# Reading a minibinder's interface with an Endozoicomonas repeat protein

The target, a tetratricopeptide repeat protein from Endozoicomonas: MKRLIPLLFAVLLTGCAGSGQIAYISPSILGGGSPYSDRSDAVGTLLDQAWNAMAEDELSRAGSALSRAMRISPTDPSVYYLMAQLRKEQGQYDQARELAGRALSLGPNHGLKRQLNAFLANLG

The starting binder, a 66-residue minibinder: SYRRFLARTHYGLMGRIMTRIQADERELERVPPGSRRARELRREIAELDRLLVEVDIIFGPRKAAA

Structure prediction before any mutation:
């Protein structure tokens, strides 16, 4: 049965993040904490805005935030990763592949590198 | 709309998974290499990476299969 995703989802919500914090499930899940919430810099704020815009299918707003992030830090691999995600949502797969490749060339950390390789493999 | 619901679900799940991976990566840097905890963290990260791919396949735009 293909019901392992709900079990894994529940484990992710309860395992490490919220020892004894069951109420943590309702608002954090719906608010969809972006993976950039630990970044307090201007680029991190813009990446968070872009992520949240994509979560609302507001692709123009996401593009605006990422353009600003690019001007501030044109060598940040996370900016290129999110730009690649945006292009994939827009159906522009060749551009998404090029942006992800550029992110790899910028020397991402191990976690982002794994995510970029998985992203490229999923694009096929 | 339905598209917005799918986008919220897609990015909500991806965001939670990516945040957990980031936390596991940070803990992995603090524990002794080869320890039981290090092996547990690596196993969890590998499972989370696979889950992230599955979420992206389920919710992402279909390319050739549609």

The binder's first helix lies across target W51, M54 and A55 and reaches the loop around target P35. Target E56, D57, E89 and R114 offer charged partners nearby. All structures and outcomes here are computed, and none is measured.

Each variant is compared with the incumbent, the best design so far. Swaps always refer to binder residues.

## Variant 1

Q: Is R16->N/R20->Q/E25->R neutral for binding?

A: No, it is predicted to be detrimental. N16 settles against target I29 and position 20 stays free, but reversing the charge at 25 removes a salt bridge to target R114. The pose shifts, and binder R8 no longer rests against target E56. Any of these changes may contribute.

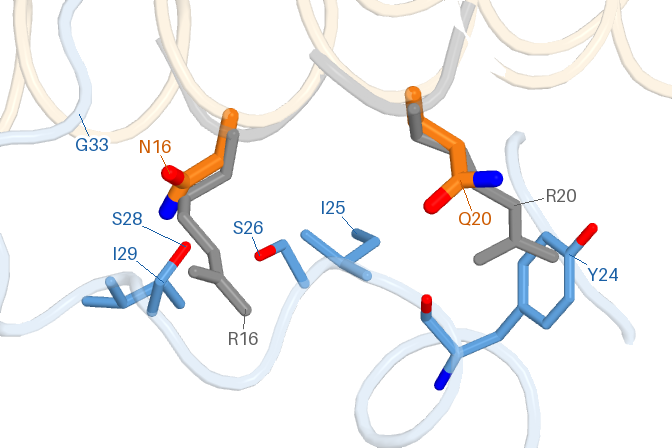
R16->N/R20->Q near target Y24, S28 and I29, with the old binder overlaid on the new pose (old side chains gray, new ones orange, target residues blue). Each close-up shows one of several predicted models, with close polar atoms joined by dashes; only those that persist from model to model count as bonds in the text.

## Variant 2

Q: What does M18->S/I58->S do to target engagement?

A: It probably weakens it. Binder M18 spans target P35, W51 and Q115, whereas the short serine reaches only P35. Position 58 has no lasting contact either way, so lost reach at 18 is the likelier cause.

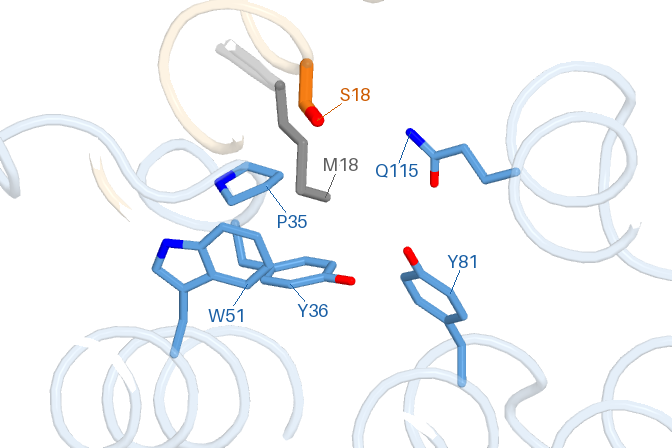
M18->S beside target P35, W51 and Q115.

## Variant 3

Q: Does R16->K/D49->H enhance affinity over the incumbent?

A: No, predicted affinity is comparable. In a shifted pose, K16 meets target I29 and binder L52 meets target Q115. H49 lies against target R114, which loses its salt bridges to binder positions 25 and 49. The new packing may offset that loss.

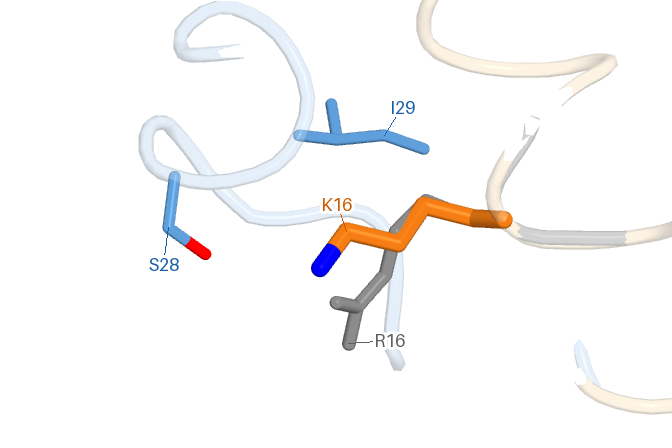
R16->K near target S28 and I29, with the old binder overlaid on the new pose.

## Variant 4

Q: Is A7->P/I17->M/P61->A a neutral change?

A: No, it is strongly detrimental in the model. Position 7 leaves target A55 and D57, and binder R4 loses its hold on target E56, although binder R8 finds target M54 and D57 as the pose moves. Neither M17 nor A61 engages the target. Proline lacks the backbone NH that a helix needs, making P7 the main suspect.

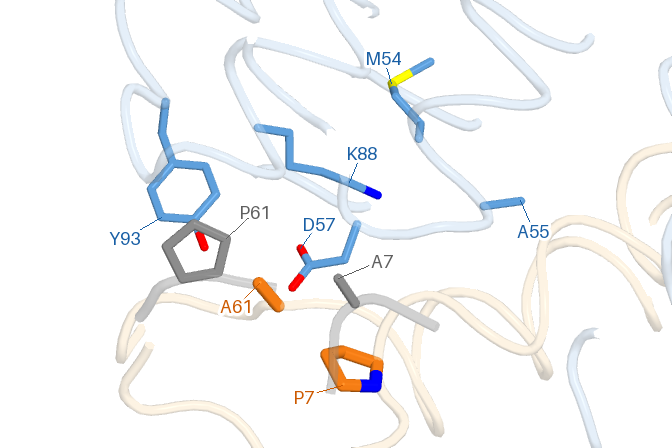
A7->P/P61->A with target A55, D57, K88 and Y93.

## Variant 5

Q: How should T9->R/M14->K affect engagement?

A: It probably strengthens it, and this variant becomes the incumbent. K14 keeps methionine's contact with target W51 and adds hydrogen bonds to target Y81 and Q85. Lysine's hydrocarbon stem and polar tip seem suited to this mixed surface, while R9 makes no lasting contact. Elsewhere, binder R62 gains a backbone hydrogen bond with target Y93, and binder D56 lets go of target K88 and N122.

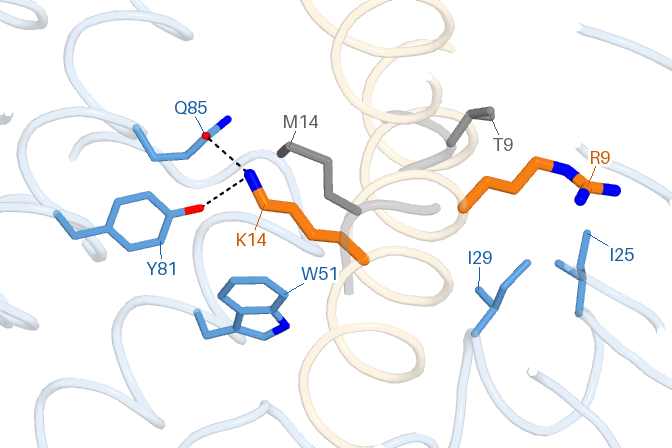
M14->K/T9->R with target W51, Y81 and Q85.

## Variant 6

Q: Does R9->M/Y11->H/I45->V improve on the incumbent's affinity?

A: No, predicted affinity is greatly diminished. H11 retains target W51, M54, A55 and E89 but falls short of Q85. The hydrogen bonds from binder K14 to target Y81 and binder R62 to target Y93 also vanish. M9 and V45 only graze the target, so the smaller ring at 11 is a plausible cause.

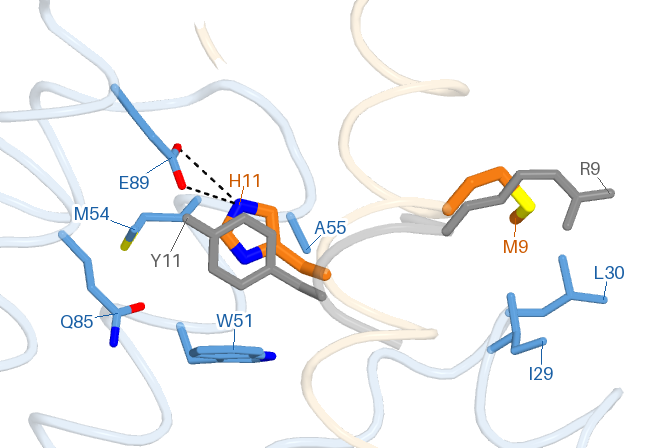
Y11->H/R9->M with target L30, W51, Q85 and E89.

## Variant 7

Q: Does A7->M/E29->T/L51->Y leave binding unchanged?

A: Yes, it is predicted to be about neutral. M7 adds target M54 and E89 to alanine's contacts, Y51 gives up target L8 and V11, and position 29 stays free. The pose shifts, dropping the links from binder R4 to target E58 and binder R62 to target Y93. Gains and losses may cancel.

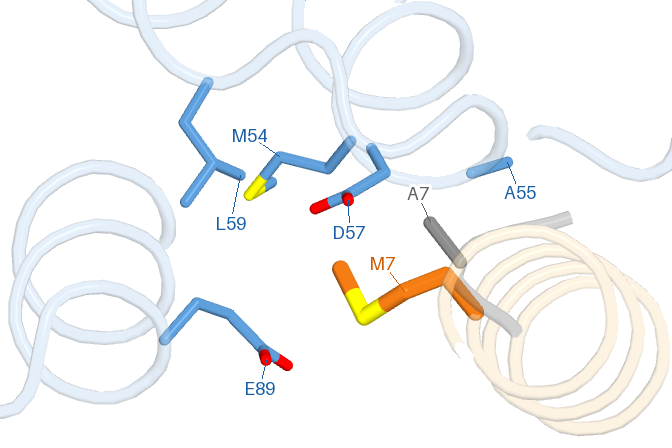
A7->M among target M54, A55, D57 and E89.

## Variant 8

Q: What follows from R16->E/Q22->R/V31->I?

A: Probably weaker engagement. Binder R16 lies against target C16, while E16 merely brushes target I25 and I29, greasy neighbors ill suited to a carboxylate. R22 keeps the hydrogen bond to the backbone of target P35 and adds packing there, and I31 stays clear. The shifted pose also separates binder K14 from target Y81.

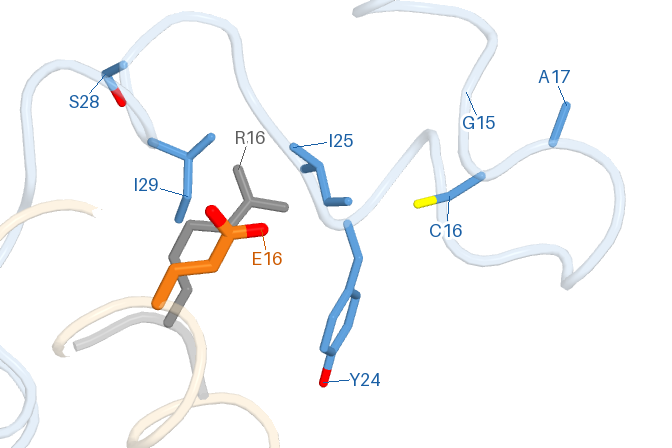
R16->E near target C16, I25 and I29.

## Variant 9

Q: Is affinity enhanced by Y11->W/M18->R?

A: No, the prediction is comparable. W11 covers the same target residues as tyrosine, trading hydrogen bonds to Q85 and E89 for a backbone one with W51. R18 leaves target W51 but hydrogen-bonds to target Y36 and Q115. Losses elsewhere, including the bond from binder K14 to target Y81, may absorb any gain.

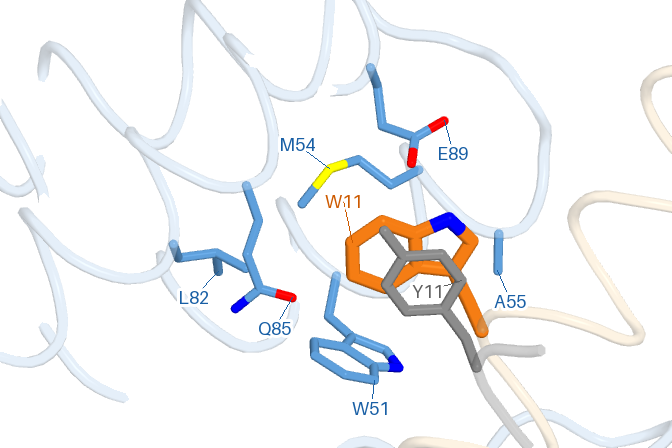
Y11->W among target W51, M54, A55, Q85 and E89.

## Variant 10

Q: Is A7->G/Y11->L/E25->D neutral as far as binding goes?

A: No, it is predicted to be very detrimental. The model cannot place the binder reliably, so new contacts cannot be read. Glycine tends to loosen a helix, leucine removes the ring lying against target W51, and aspartate shortens the reach toward target R114. Each is a possible cause.

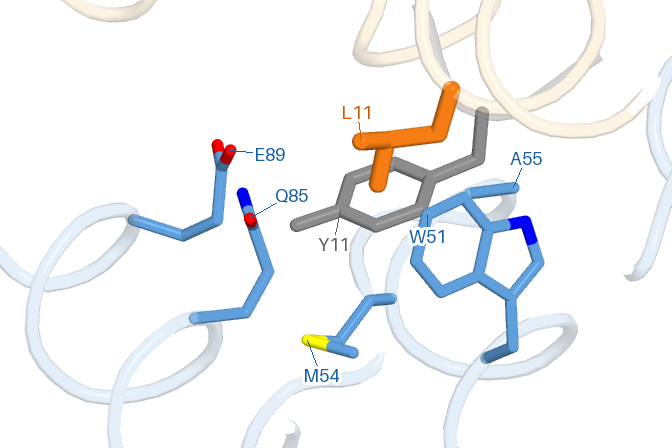
Y11->L with target W51, M54, A55, Q85 and E89.

## Variant 11

Q: What is the expected consequence of R8->M/E29->D/L51->A?

A: Probably no change in engagement. M8 loses arginine's salt bridge to target E56 but keeps the backbone-to-backbone hydrogen bond with target A55. A51 releases target L8 and V11, and D29 touches nothing steadily. The lost side-chain contacts appear dispensable.

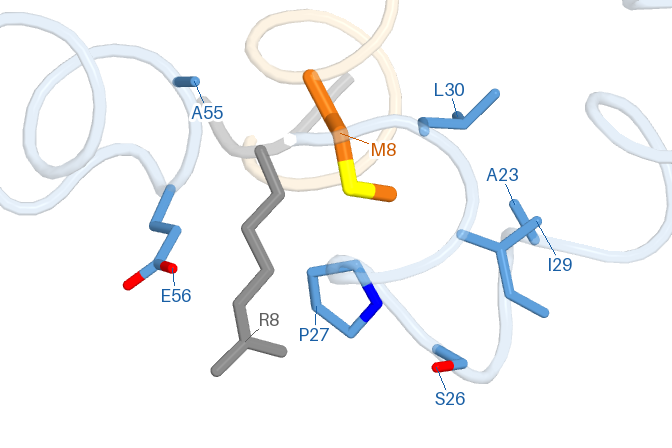
R8->M beside target A55 and E56.

## Variant 12

Q: Does M18->R/T19->I/D49->E show higher affinity than the incumbent?

A: Yes, predicted affinity is enhanced, making this the new incumbent. R18 exchanges target W51 for a hydrogen bond to target Y36 while staying against P35. I19 rests on target G33 and S34, and binder Q22 closes in on P35. E49 lies along target R114 without aspartate's salt bridge, and binder Y11 loses target Q85. A closer fit to the target loop may explain the gain.

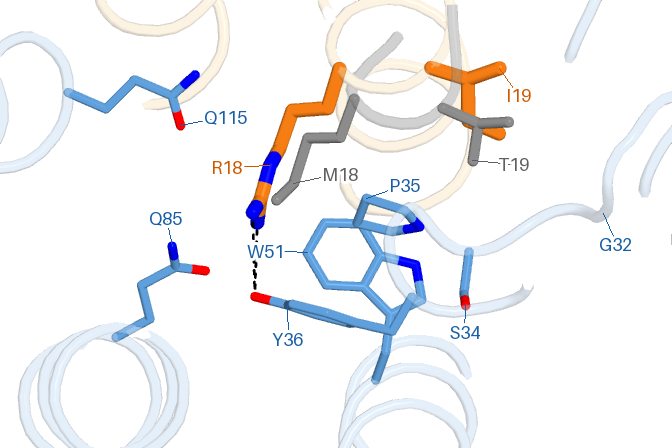
M18->R/T19->I with target S34, P35, Y36 and W51.

## Variant 13

Q: Is I19->S/L52->T a neutral pair of swaps?

A: No, the computed effect is strongly detrimental. S19 loses isoleucine's fit against target G33 and S34, and T52 loses a marginal contact with target Q115. A new hydrogen bond from binder R18 to that glutamine does not compensate. The loop seems to favor nonpolar bulk at 19, though T52 may also weaken the binder's second helix.

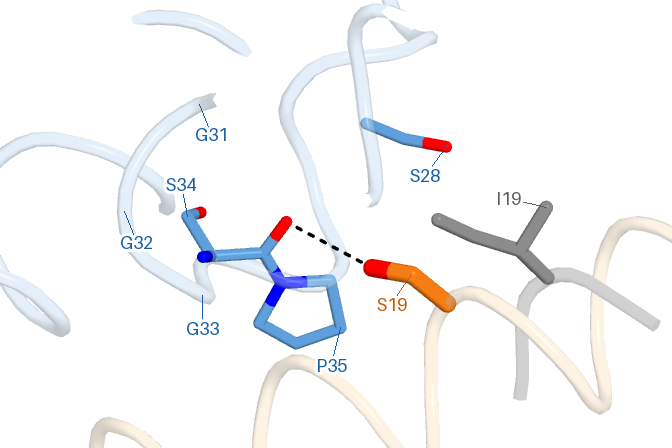
I19->S beside target G33, S34 and P35.

## Variant 14

Q: How does engagement respond to R4->E/A7->S/Y11->F?

A: It is probably much weaker, and no trustworthy pose emerges. E4 puts a negative charge where arginine paired with target E56. S7 adds polarity beside target A55, and F11 lacks the hydroxyl that bonded to target E89. Their effects cannot be separated.

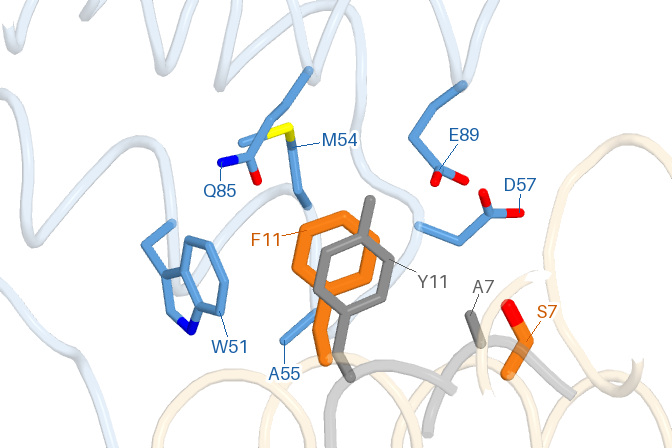
Y11->F/A7->S with target W51, A55, D57 and E89.

## Variant 15

Q: Does Y11->W/R16->L/R62->L enhance affinity?

A: Yes, in the prediction it does, and it becomes the incumbent. W11 gives up the hydrogen bond to target E89 but extends to target Q85. L16 nestles against target I29 and L30, where arginine had no lasting contact, and L62 is free. The shifted pose links binder K14, R18 and D56 to target Q85, Q115 and K88, respectively. Since W11 brought no net gain in variant 9, the nonpolar fit of L16 is an attractive but unproven explanation.

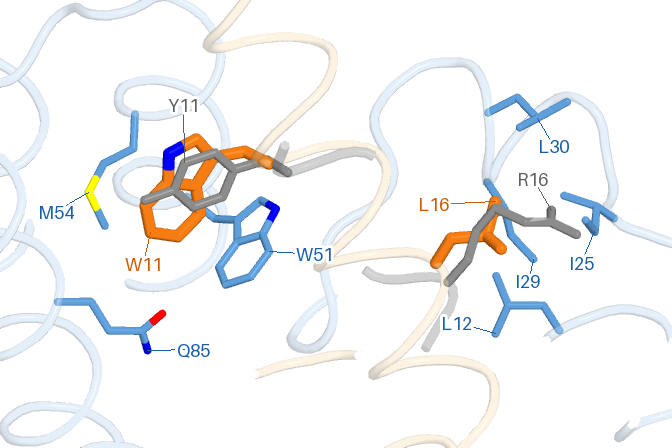
Y11->W/R16->L with target I29, L30, W51 and Q85.

## Variant 16

Q: Is binding indifferent to R3->Q/L16->A/F59->L?

A: No, the swaps are predicted to be detrimental. Q3 loses the salt bridge to target D57, and A16 touches target S28 in place of I29 and L30. Position 59 stays off the interface, while binder D56 parts from target K88. Both lost charge pairing and lost nonpolar contact may count.

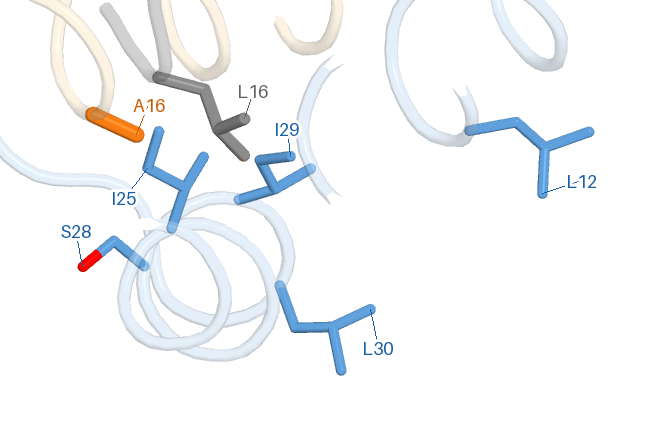
L16->A near target S28, I29 and L30.

## Variant 17

Q: What should A7->L/G15->L/R20->W do to engagement?

A: Probably weaken it sharply, with the binder's placement left uncertain. Binder G15 sits close to target G33, P35 and W51, where leucine may not fit. L7 adds bulk beside target D57, and W20 replaces an arginine that lay against target G15. Crowding is plausible, although position 7 accepted methionine in variant 7.

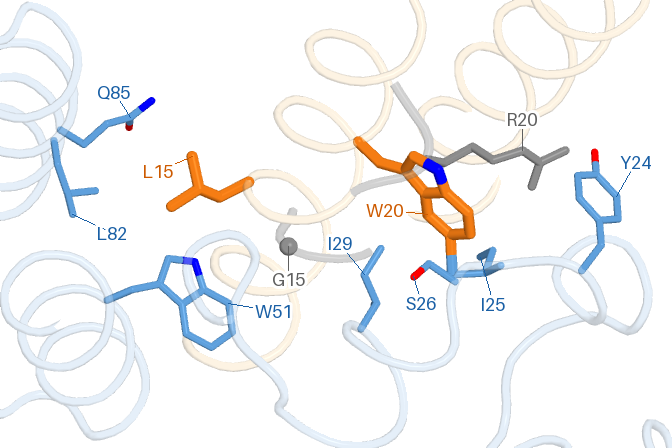
R20->W/G15->L with target Y24, I25, I29 and W51.

## Variant 18

Q: Does R8->S/E54->R surpass the incumbent in affinity?

A: No, modelled affinity is comparable. Like methionine earlier, S8 keeps the backbone hydrogen bond with target A55 and drops the salt bridge to target E56. R54 loses only a glancing contact with target R3. The side chain at 8 again seems to matter little.

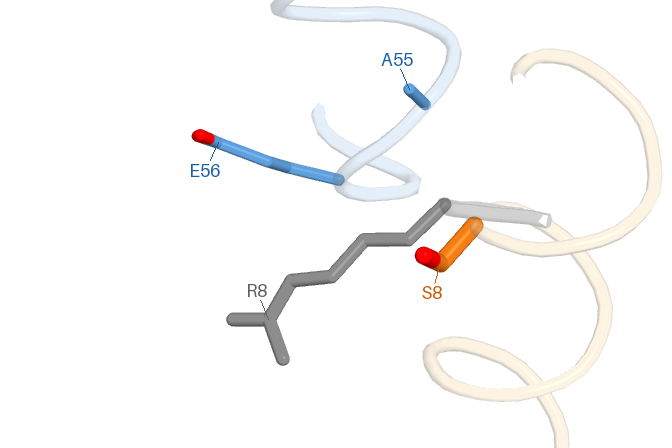
R8->S beside target A55 and E56.

## Variant 19

Q: Is R37->V/E40->H/I57->Y a neutral change?

A: Yes, it is computed to be about neutral. V37 loses a hydrogen bond to the backbone of target G18, Y57 leaves target N122, and position 40 remains free. These second-helix contacts appear peripheral.

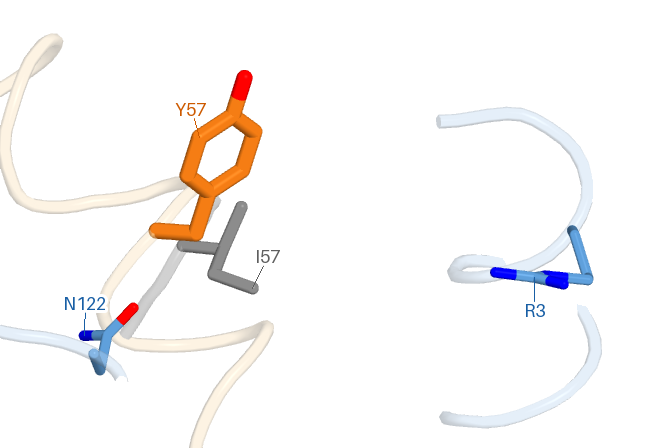
I57->Y with target R3 and N122.

## The overall best design

Variant 15 is the overall best, with a confidently modelled interface and far better predicted binding than the start. It carries T9->R/M14->K, M18->R/T19->I/D49->E and Y11->W/R16->L/R62->L.

Its sequence: SYRRFLARRHWGLKGLIRIRIQADERELERVPPGSRRARELRREIAELERLLVEVDIIFGPLKAAA

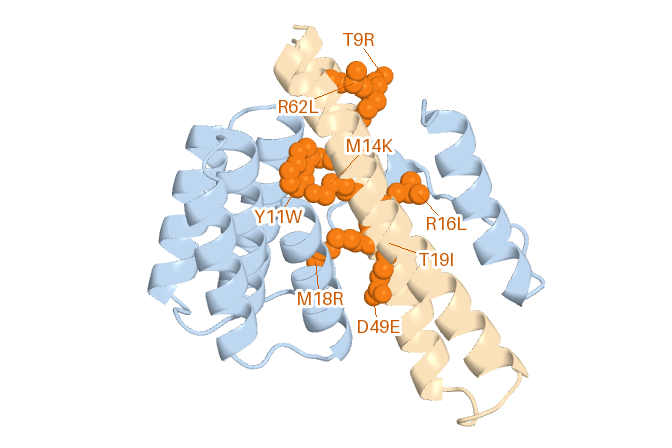
The whole final complex, with the target pale blue, the binder pale orange and side chains that differ from the start as orange spheres.

## What this target wants

Every variant combines swaps, so preferences at single positions are inferences. The predictions favor an interface carried by the binder's first helix. Position 11 suits a large aromatic, tryptophan or tyrosine, across target W51, M54, A55 and E89. Lysine at 14 and arginine at 18 offer long stems with tips that hydrogen-bond to target Q85 and Y36. Leucine at 16 suits target I29 and L30, and isoleucine at 19 suits the loop at target G33 and S34.

The best design also keeps arginines at 3 and 4 facing target D57 and E56, and glutamates at 25 and 49 facing target R114, although that last pairing can be traded for other contacts. Binder positions 8, 29, 51 and several others on the second helix look tolerant.

The predictions disfavor variants with histidine, leucine or phenylalanine at 11, small side chains at 16, 18 or 19, proline or glycine at 7, bulk at 15, or reversed charges at 4 or 25.